The N-terminal domain-containing co-chaperone DjlA protein of a Pseudomonadota bacterium posed a problem of mixed chemistry. At the site considered here, nonpolar side chains lay among acidic ones across helices and a loop, so a binder had to cover greasy surface without stranding charges away from water. The starting design was an arginine-rich, two-helix minibinder of 64 residues. All complexes were modeled, and all binding outcomes were predicted from them rather than measured.

Target sequence: MTTFKKTLSTEEKEIYLKALIYILSKEERKCADNDEYLRQQAEQAGFDPAAVKKIKPAKKADDLIKELKQVSSMRLKRYIIREMIMLAMANHELSDEEMAAIYTIGMNIGIKEDKINDFFLWAAEGLEWQLAGVKLVEEDL

Starting binder sequence: MRRRERRRIWREFRREARAAHRDQRAALAAAGGDPELEDRVRERKYRAFRRLFRELIRRIERLD

The two are predicted to dock like this:
Amino acid sequence: MTTFKKTLSTEEKEIYLKALIYILSKEERKCADNDEYLRQQAEQAGFDPAAVKKIKPAKKADDLIKELKQVSSMRLKRYIIREMIMLAMANHELSDEEMAAIYTIGMNIGIKEDKINDFFLWAAEGLEWQLAGVKLVEEDL
Amino acid sequence: MRRRERRRIWREFRREARAAHRDQRAALAAAGGDPELEDRVRERKYRAFRRLFRELIRRIERLD
Repeated sequence: MTTFKKTLSTEEKEIYLKALIYILSKEERKCADNDEYLRQQAEQAGFDPAAVKKIKPAKKADDLIKELKQVSSMRLKRYIIREMIMLAMANHELSDEEMAAIYTIGMNIGIKEDKINDFFLWAAEGLEWQLAGVKLVEEDL
Repeated sequence: MRRRERRRIWREFRREARAAHRDQRAALAAAGGDPELEDRVRERKYRAFRRLFRELIRRIERLD
């Protein structure tokens, strides 16, 4: 089955990666694996992984909002916000800046606040499931 | 036993998170379109959700 990310135009792939880079810049605690994660996401999307470092980071939420408003696909807008949420919550921390940025960006590009709420609940459920899996592996060692 | 406790912890988190969403909607309606009040209401909900999320993780990690 074709990965949704591979169906994107080069411009859409770059905007997707720029959004991930933006939310990573808002982490309170930097993760050593961020560069590798971004390379893997680029590769999955068919974007040159070596070119990821050349993507100009958005400095403000407004800059990213302007670029995302040019995206016509609500499916892509929702996908990007969902992925930003997963990334923000992956280290089991969630900064004030990350939450504010996600809601501001998502709502300004036309995503309903309740849809963003649903993505946060979905991401929390997924992390609970992952923690349960870790405990199954590690118990009784 | 641990599965039941884990599922109970999750259900409590979801209930409280949804209650925070409802409380925010009511407070936004009461703000009457004042942008500064709306920002404070949303920021309060963000802090509430973050506290609930950190507590969820803490409770799951402490299960025996």

## Round 1: R7→Q/W10→L

The binder swaps R7→Q/W10→L were expected to improve binding, and the variant became the current lead. On helix 1, W10 had rested on target A124 and E125, whereas L10 lay against E128; position 7 made no lasting contact in either form. Binder R14 gained a salt bridge to target E125, while F49 and F53 reached target M89 and A124, respectively. The smaller leucine may have let the helices settle, although neither swap was tested alone.

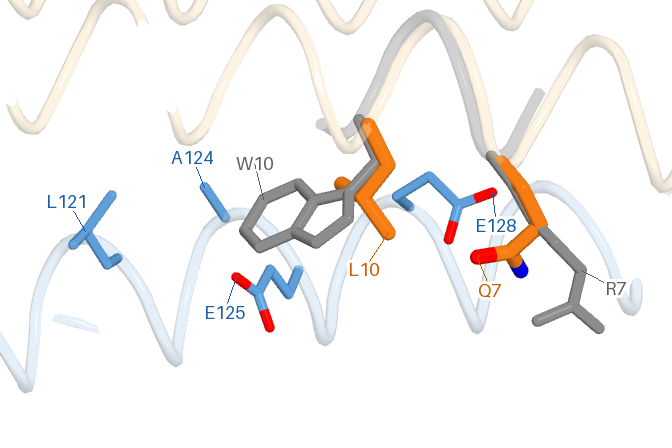
W10→L/R7→Q near target L121, A124, E125 and E128, with old side chains gray, new ones orange and target residues blue. Each close-up shows one of several predicted models, with close polar atoms joined by dashes; the text goes by what most predictions agree on, which may be fewer bonds.

## Round 2: E61→R

One would have expected the E61→R variant to bind far more weakly than the current lead. Near the end of helix 2, E61 had touched target L131 and made a backbone hydrogen bond to K135. The variant could not be placed reliably, perhaps because the reversed charge repelled that lysine.

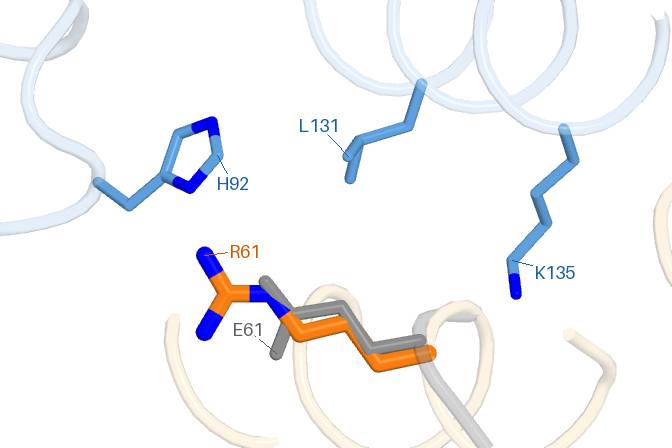
E61→R, overlaid on the earlier pose, beside target H92, L131 and K135.

## Round 3: R50→N/I57→S/I60→A

Set against the current lead, R50→N/I57→S/I60→A was far inferior in predicted binding. On helix 2, R50 had formed a salt bridge with target D96 and a hydrogen bond to the L94 backbone, while the isoleucines covered target H92, E128 and L131. No dependable complex emerged. The shorter replacements plausibly sacrificed both charge pairing and nonpolar burial, in unknown proportions.

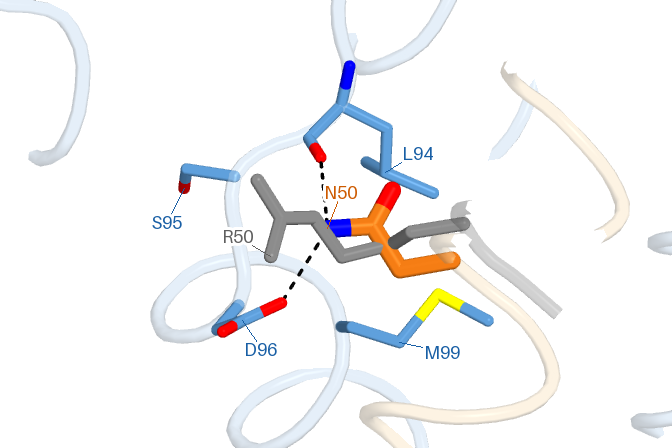
R50→N with target L94, S95, D96 and M99.

## Round 4: R2→P/I60→L

Swapping in R2→P/I60→L left predicted binding about equal, and the current lead was kept. Loop residue R2 had only grazed target E139, and proline found no steady partner. L60 covered target E128 and L131 as its isomer had, consistent with a conservative exchange, although a few packing contacts elsewhere disappeared.

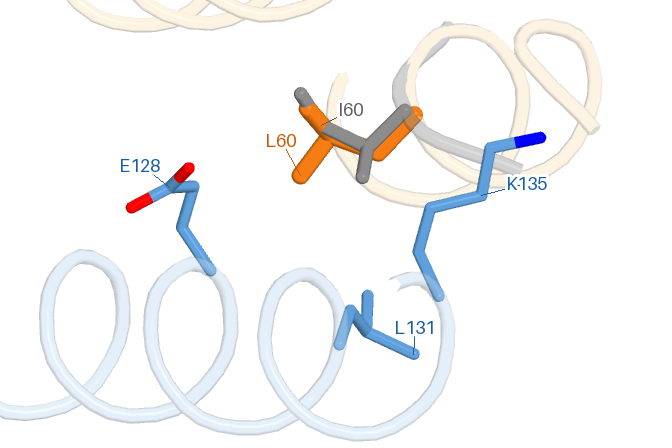
I60→L with target E128, L131 and K135.

## Round 5: Q24→N

The Q24→N variant showed better predicted binding and became the current lead. Shortening this helix 1 amide removed its hydrogen bond to target E113, but binder K45 gained a salt bridge to that glutamate and packed against target Y103. Asparagine apparently made room for a more favorable, charged partner.

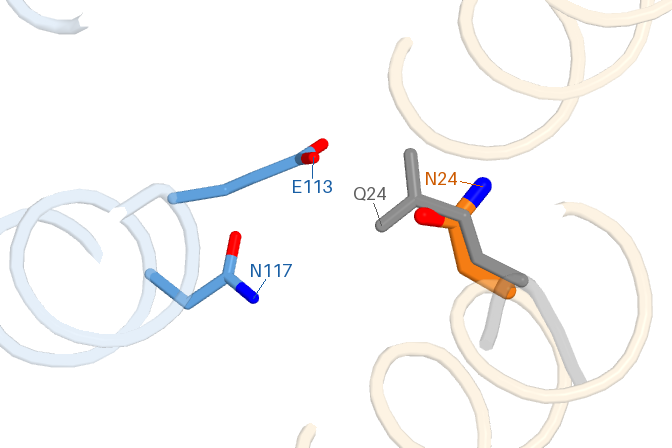
Q24→N with target E113 and N117.

## Round 6: K45→Y/F53→L/E61→A

Given K45→Y/F53→L/E61→A, computed binding dropped steeply. Along helix 2, K45 had paired with target E113, F53 had spanned target M89, H92, A124 and L127, and E61 had met target L131 and K135. The variant had no trustworthy bound arrangement. Loss of either charge or of the broad phenyl ring could have been responsible.

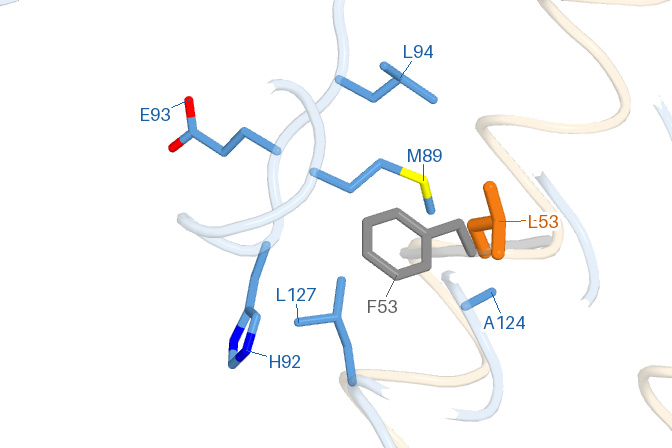
F53→L, overlaid on the earlier pose, among target M89, H92, A124 and L127.

## Round 7: R2→Y/R50→M

R2→Y/R50→M was expected to weaken binding greatly. In the current lead, R2 formed salt bridges with target E139 and D140, and R50 with target D96. Neither replacement could supply a positive charge, and the variant's position was uncertain. Methionine's long, flexible chain may have been insufficient at position 50, though the loop swap confounded that reading.

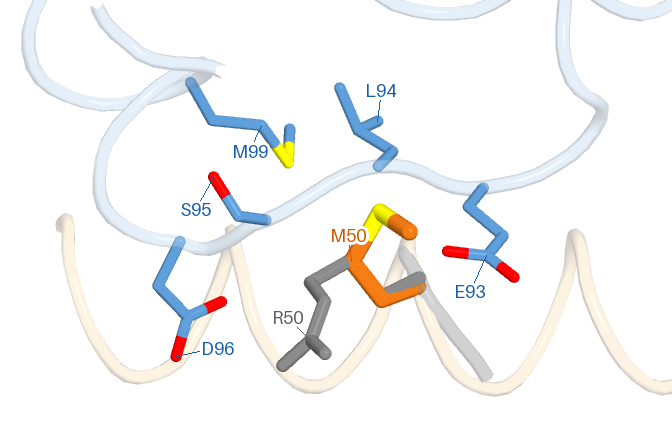
R50→M, overlaid on the earlier pose, beside target L94, S95, D96 and M99.

## Round 8: N24→R/R50→K

One would have expected N24→R/R50→K to bind much more weakly than the current lead. No reliable new contacts could be assigned. Lysine preserved the charge at position 50 but lacked arginine's branched hydrogen-bonding group, which probably helped engage target D96 and the L94 backbone together. Alternatively, R24 may have crowded binder K45 near target E113, which N24 had scarcely reached.

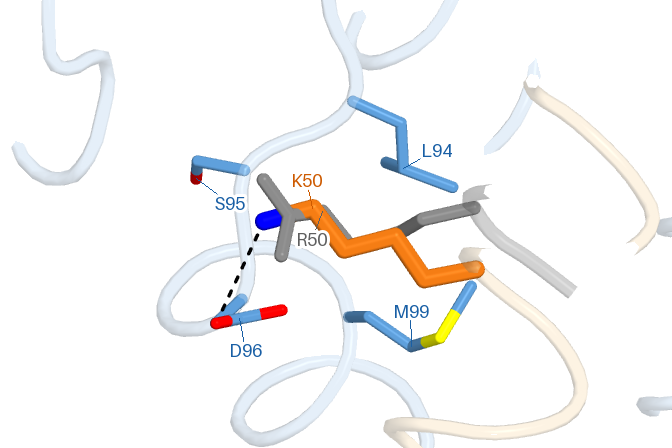
R50→K with target L94, S95, D96 and M99.

## Round 9: H21→V/K45→L/R50→L

Compared with the current lead, H21→V/K45→L/R50→L was predicted to be far inferior. H21 on helix 1 had leaned on target N117, while K45 and R50 had paired with target E113 and D96. The variant lacked a credible bound position, possibly because its aliphatic side chains offered these polar groups no partners.

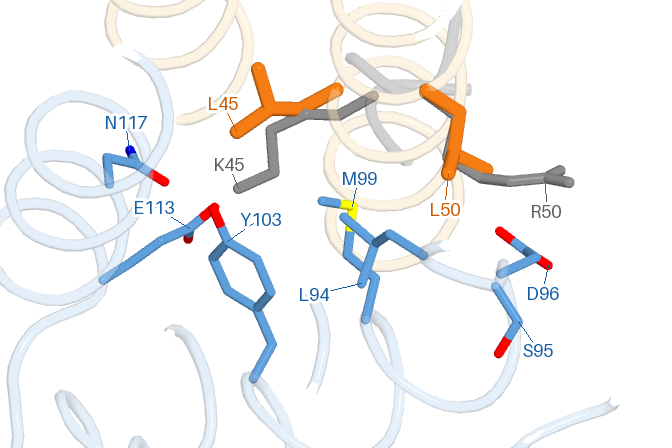
R50→L/K45→L with target L94, D96, Y103, E113 and N117.

## Round 10: D64→P

Introducing D64→P left a roughly equally good binder by prediction, and the swap was not retained. Neither residue at the binder's C-terminus held a steady contact with the target, which probably explained the tolerance of lost charge and a stiffer backbone.

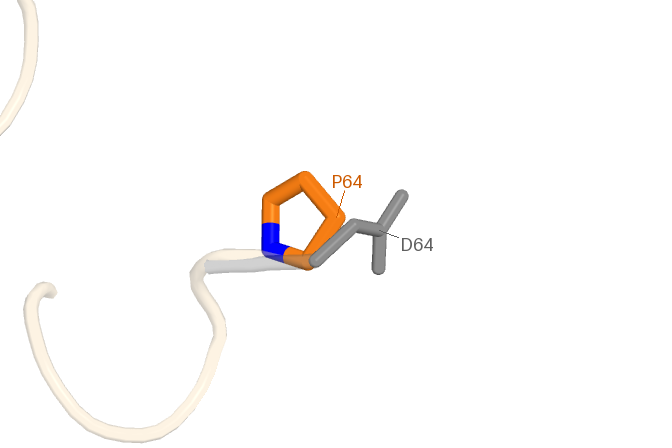
D64→P, with no target residue near enough to be drawn.

## Round 11: R14→M/E61→S

The R14→M/E61→S variant showed much poorer predicted binding. On helix 1, R14 had lain against target L121 and paired with E125, while E61 had contacted target L131 and K135. The new complex was too uncertain to interpret. Methionine could not maintain the salt bridge and serine had less reach, so either might have contributed.

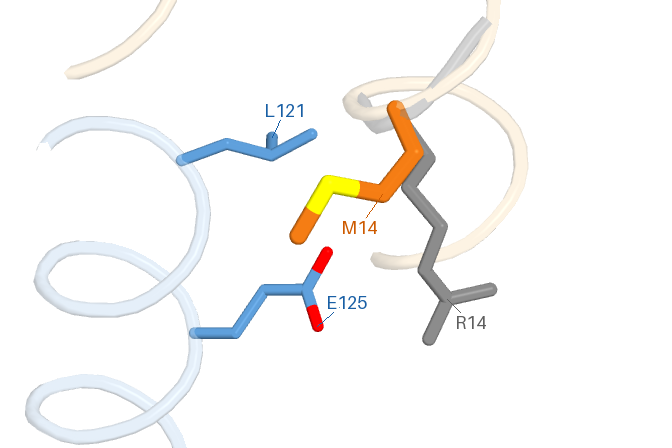
R14→M, overlaid on the earlier pose, beside target L121 and E125.

## Round 12: R14→K/H21→F/I60→L

With R14→K/H21→F/I60→L, computed binding rose, and all three swaps entered the current lead. K14 kept the salt bridge to target E125, F21 covered target L121 as well as N117, and L60 preserved the isoleucine's contacts. Elsewhere, binder R42 reached target M107, F53 reached target L94, and E61 hydrogen-bonded to target H92, although some packing on L121 and A124 was lost. The larger nonpolar ring at position 21 was a plausible contributor, but its effect was not isolated.

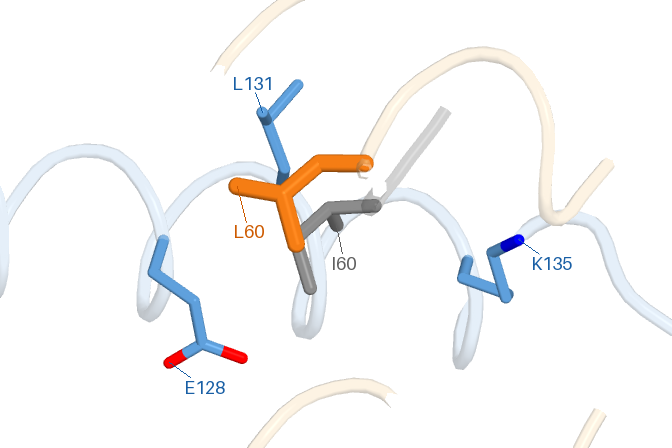
I60→L with target E128, L131 and K135.

## Round 13: F13→N/F49→Y/L56→F

F13→N/F49→Y/L56→F was expected to weaken binding severely. In mid-helix 2, F49 had nestled among target M89, L94, M99 and F120; tyrosine kept only M99 and met Y103, suggesting that its hydroxyl suited the nonpolar cluster poorly. N13 on helix 1 nearly lost target A124, which F56 now covered, and binder R42 lost its salt bridge to target E113. The cost could not be assigned to one swap.

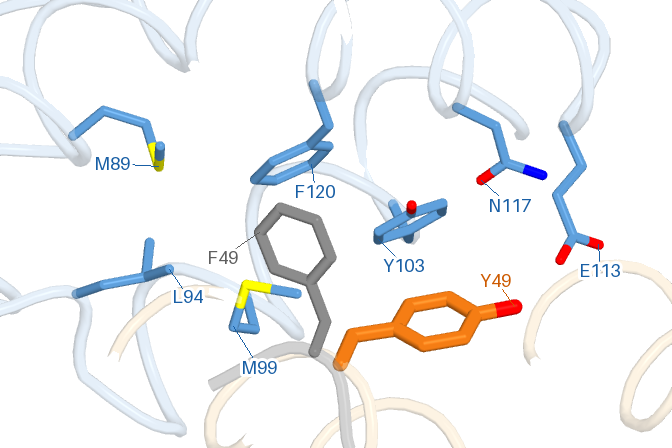
F49→Y among target M89, L94, M99, Y103 and F120.

## Round 14: I57→L

One would have expected I57→L to bind about as tightly as the current lead, which was retained. Both isomers rested on H92 in the target loop. Binder E61 lost its hydrogen bond to that histidine and F53 its contact with target E93, suggesting that neither interaction was essential.

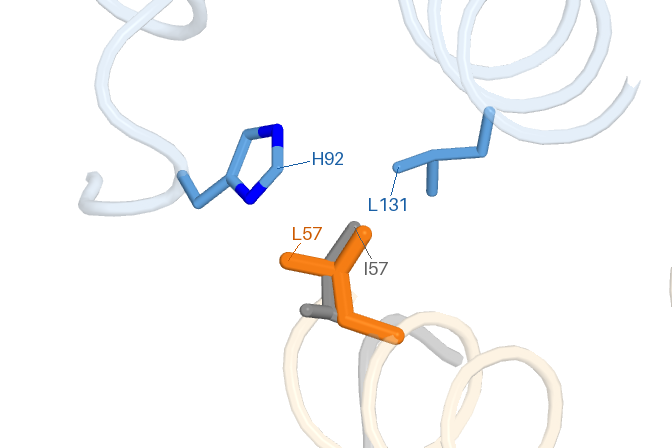
I57→L with target H92 and L131.

## Round 15: R50→F

Set against the current lead, R50→F was inferior in modeled binding. Arginine had stretched across target L94, S95, D96 and M99, whereas phenylalanine touched only L94, forfeiting both the salt bridge and the backbone hydrogen bond. This single swap suggested that a nonpolar ring could not replace arginine's combination of reach and polarity.

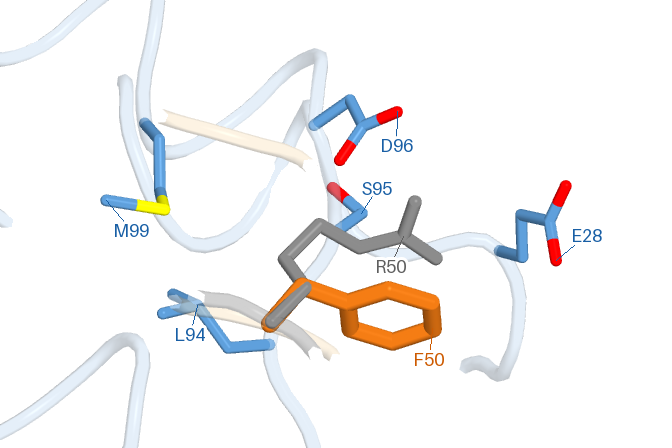
R50→F with target E28, L94, S95, D96 and M99.

## Round 16: A17→V/F21→N/E61→N

Swapping in A17→V/F21→N/E61→N left a far weaker binder by prediction. On helix 1, V17 gained packing on target L121, while N21 lost it and kept only N117. N61 gave up the hydrogen bond to target H92 and merely brushed L131 and K135. New contacts elsewhere, including a salt bridge from binder R50 to target E28, evidently did not offset removal of the ring, the carboxylate or both.

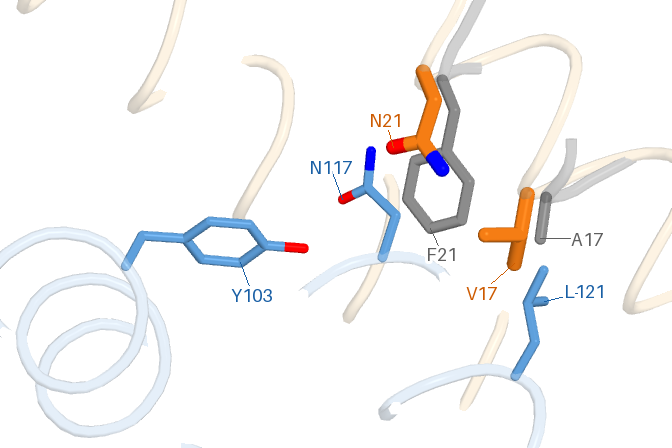
F21→N/A17→V with target Y103, N117 and L121.

## The best design and the preferences of the site

The best design came from round 12 and carried R7→Q/W10→L/R14→K/H21→F/Q24→N/I60→L. Its interface was modeled with confidence, and its predicted binding was far better than that of the starting design.

Final binder sequence: MRRRERQRILREFKREARAAFRDNRAALAAAGGDPELEDRVRERKYRAFRRLFRELIRRLERLD

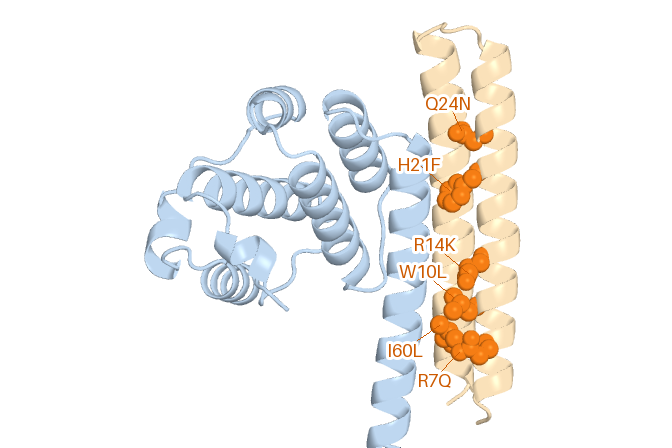
The final complex, with the target pale blue, the binder pale orange and side chains differing from the start as orange spheres.

The predictions favored a nonpolar core on binder helix 2. Y46, F49 and F53 covered the target surface around M89, L94, M99, Y103 and F120, and either leucine or isoleucine served at binder positions 57 and 60. On helix 1, leucine at 10 and phenylalanine at 21 belonged to favored combinations, and the short asparagine was preferred to glutamine at 24.

Around this core, the favored design matched target acids with binder cations: D96 with R50, E113 with R42 and K45, D114 with R25, E125 with K14, and E128 with R6. Single swaps argued against phenylalanine at binder position 50 and arginine at 61, and every variant that replaced R50 or E61 fared worse. Less directly, the combined swaps favored keeping positive charge at 14 and 45, retaining the ring at 53, and avoiding polar replacements at 13, 21, 49 and 57.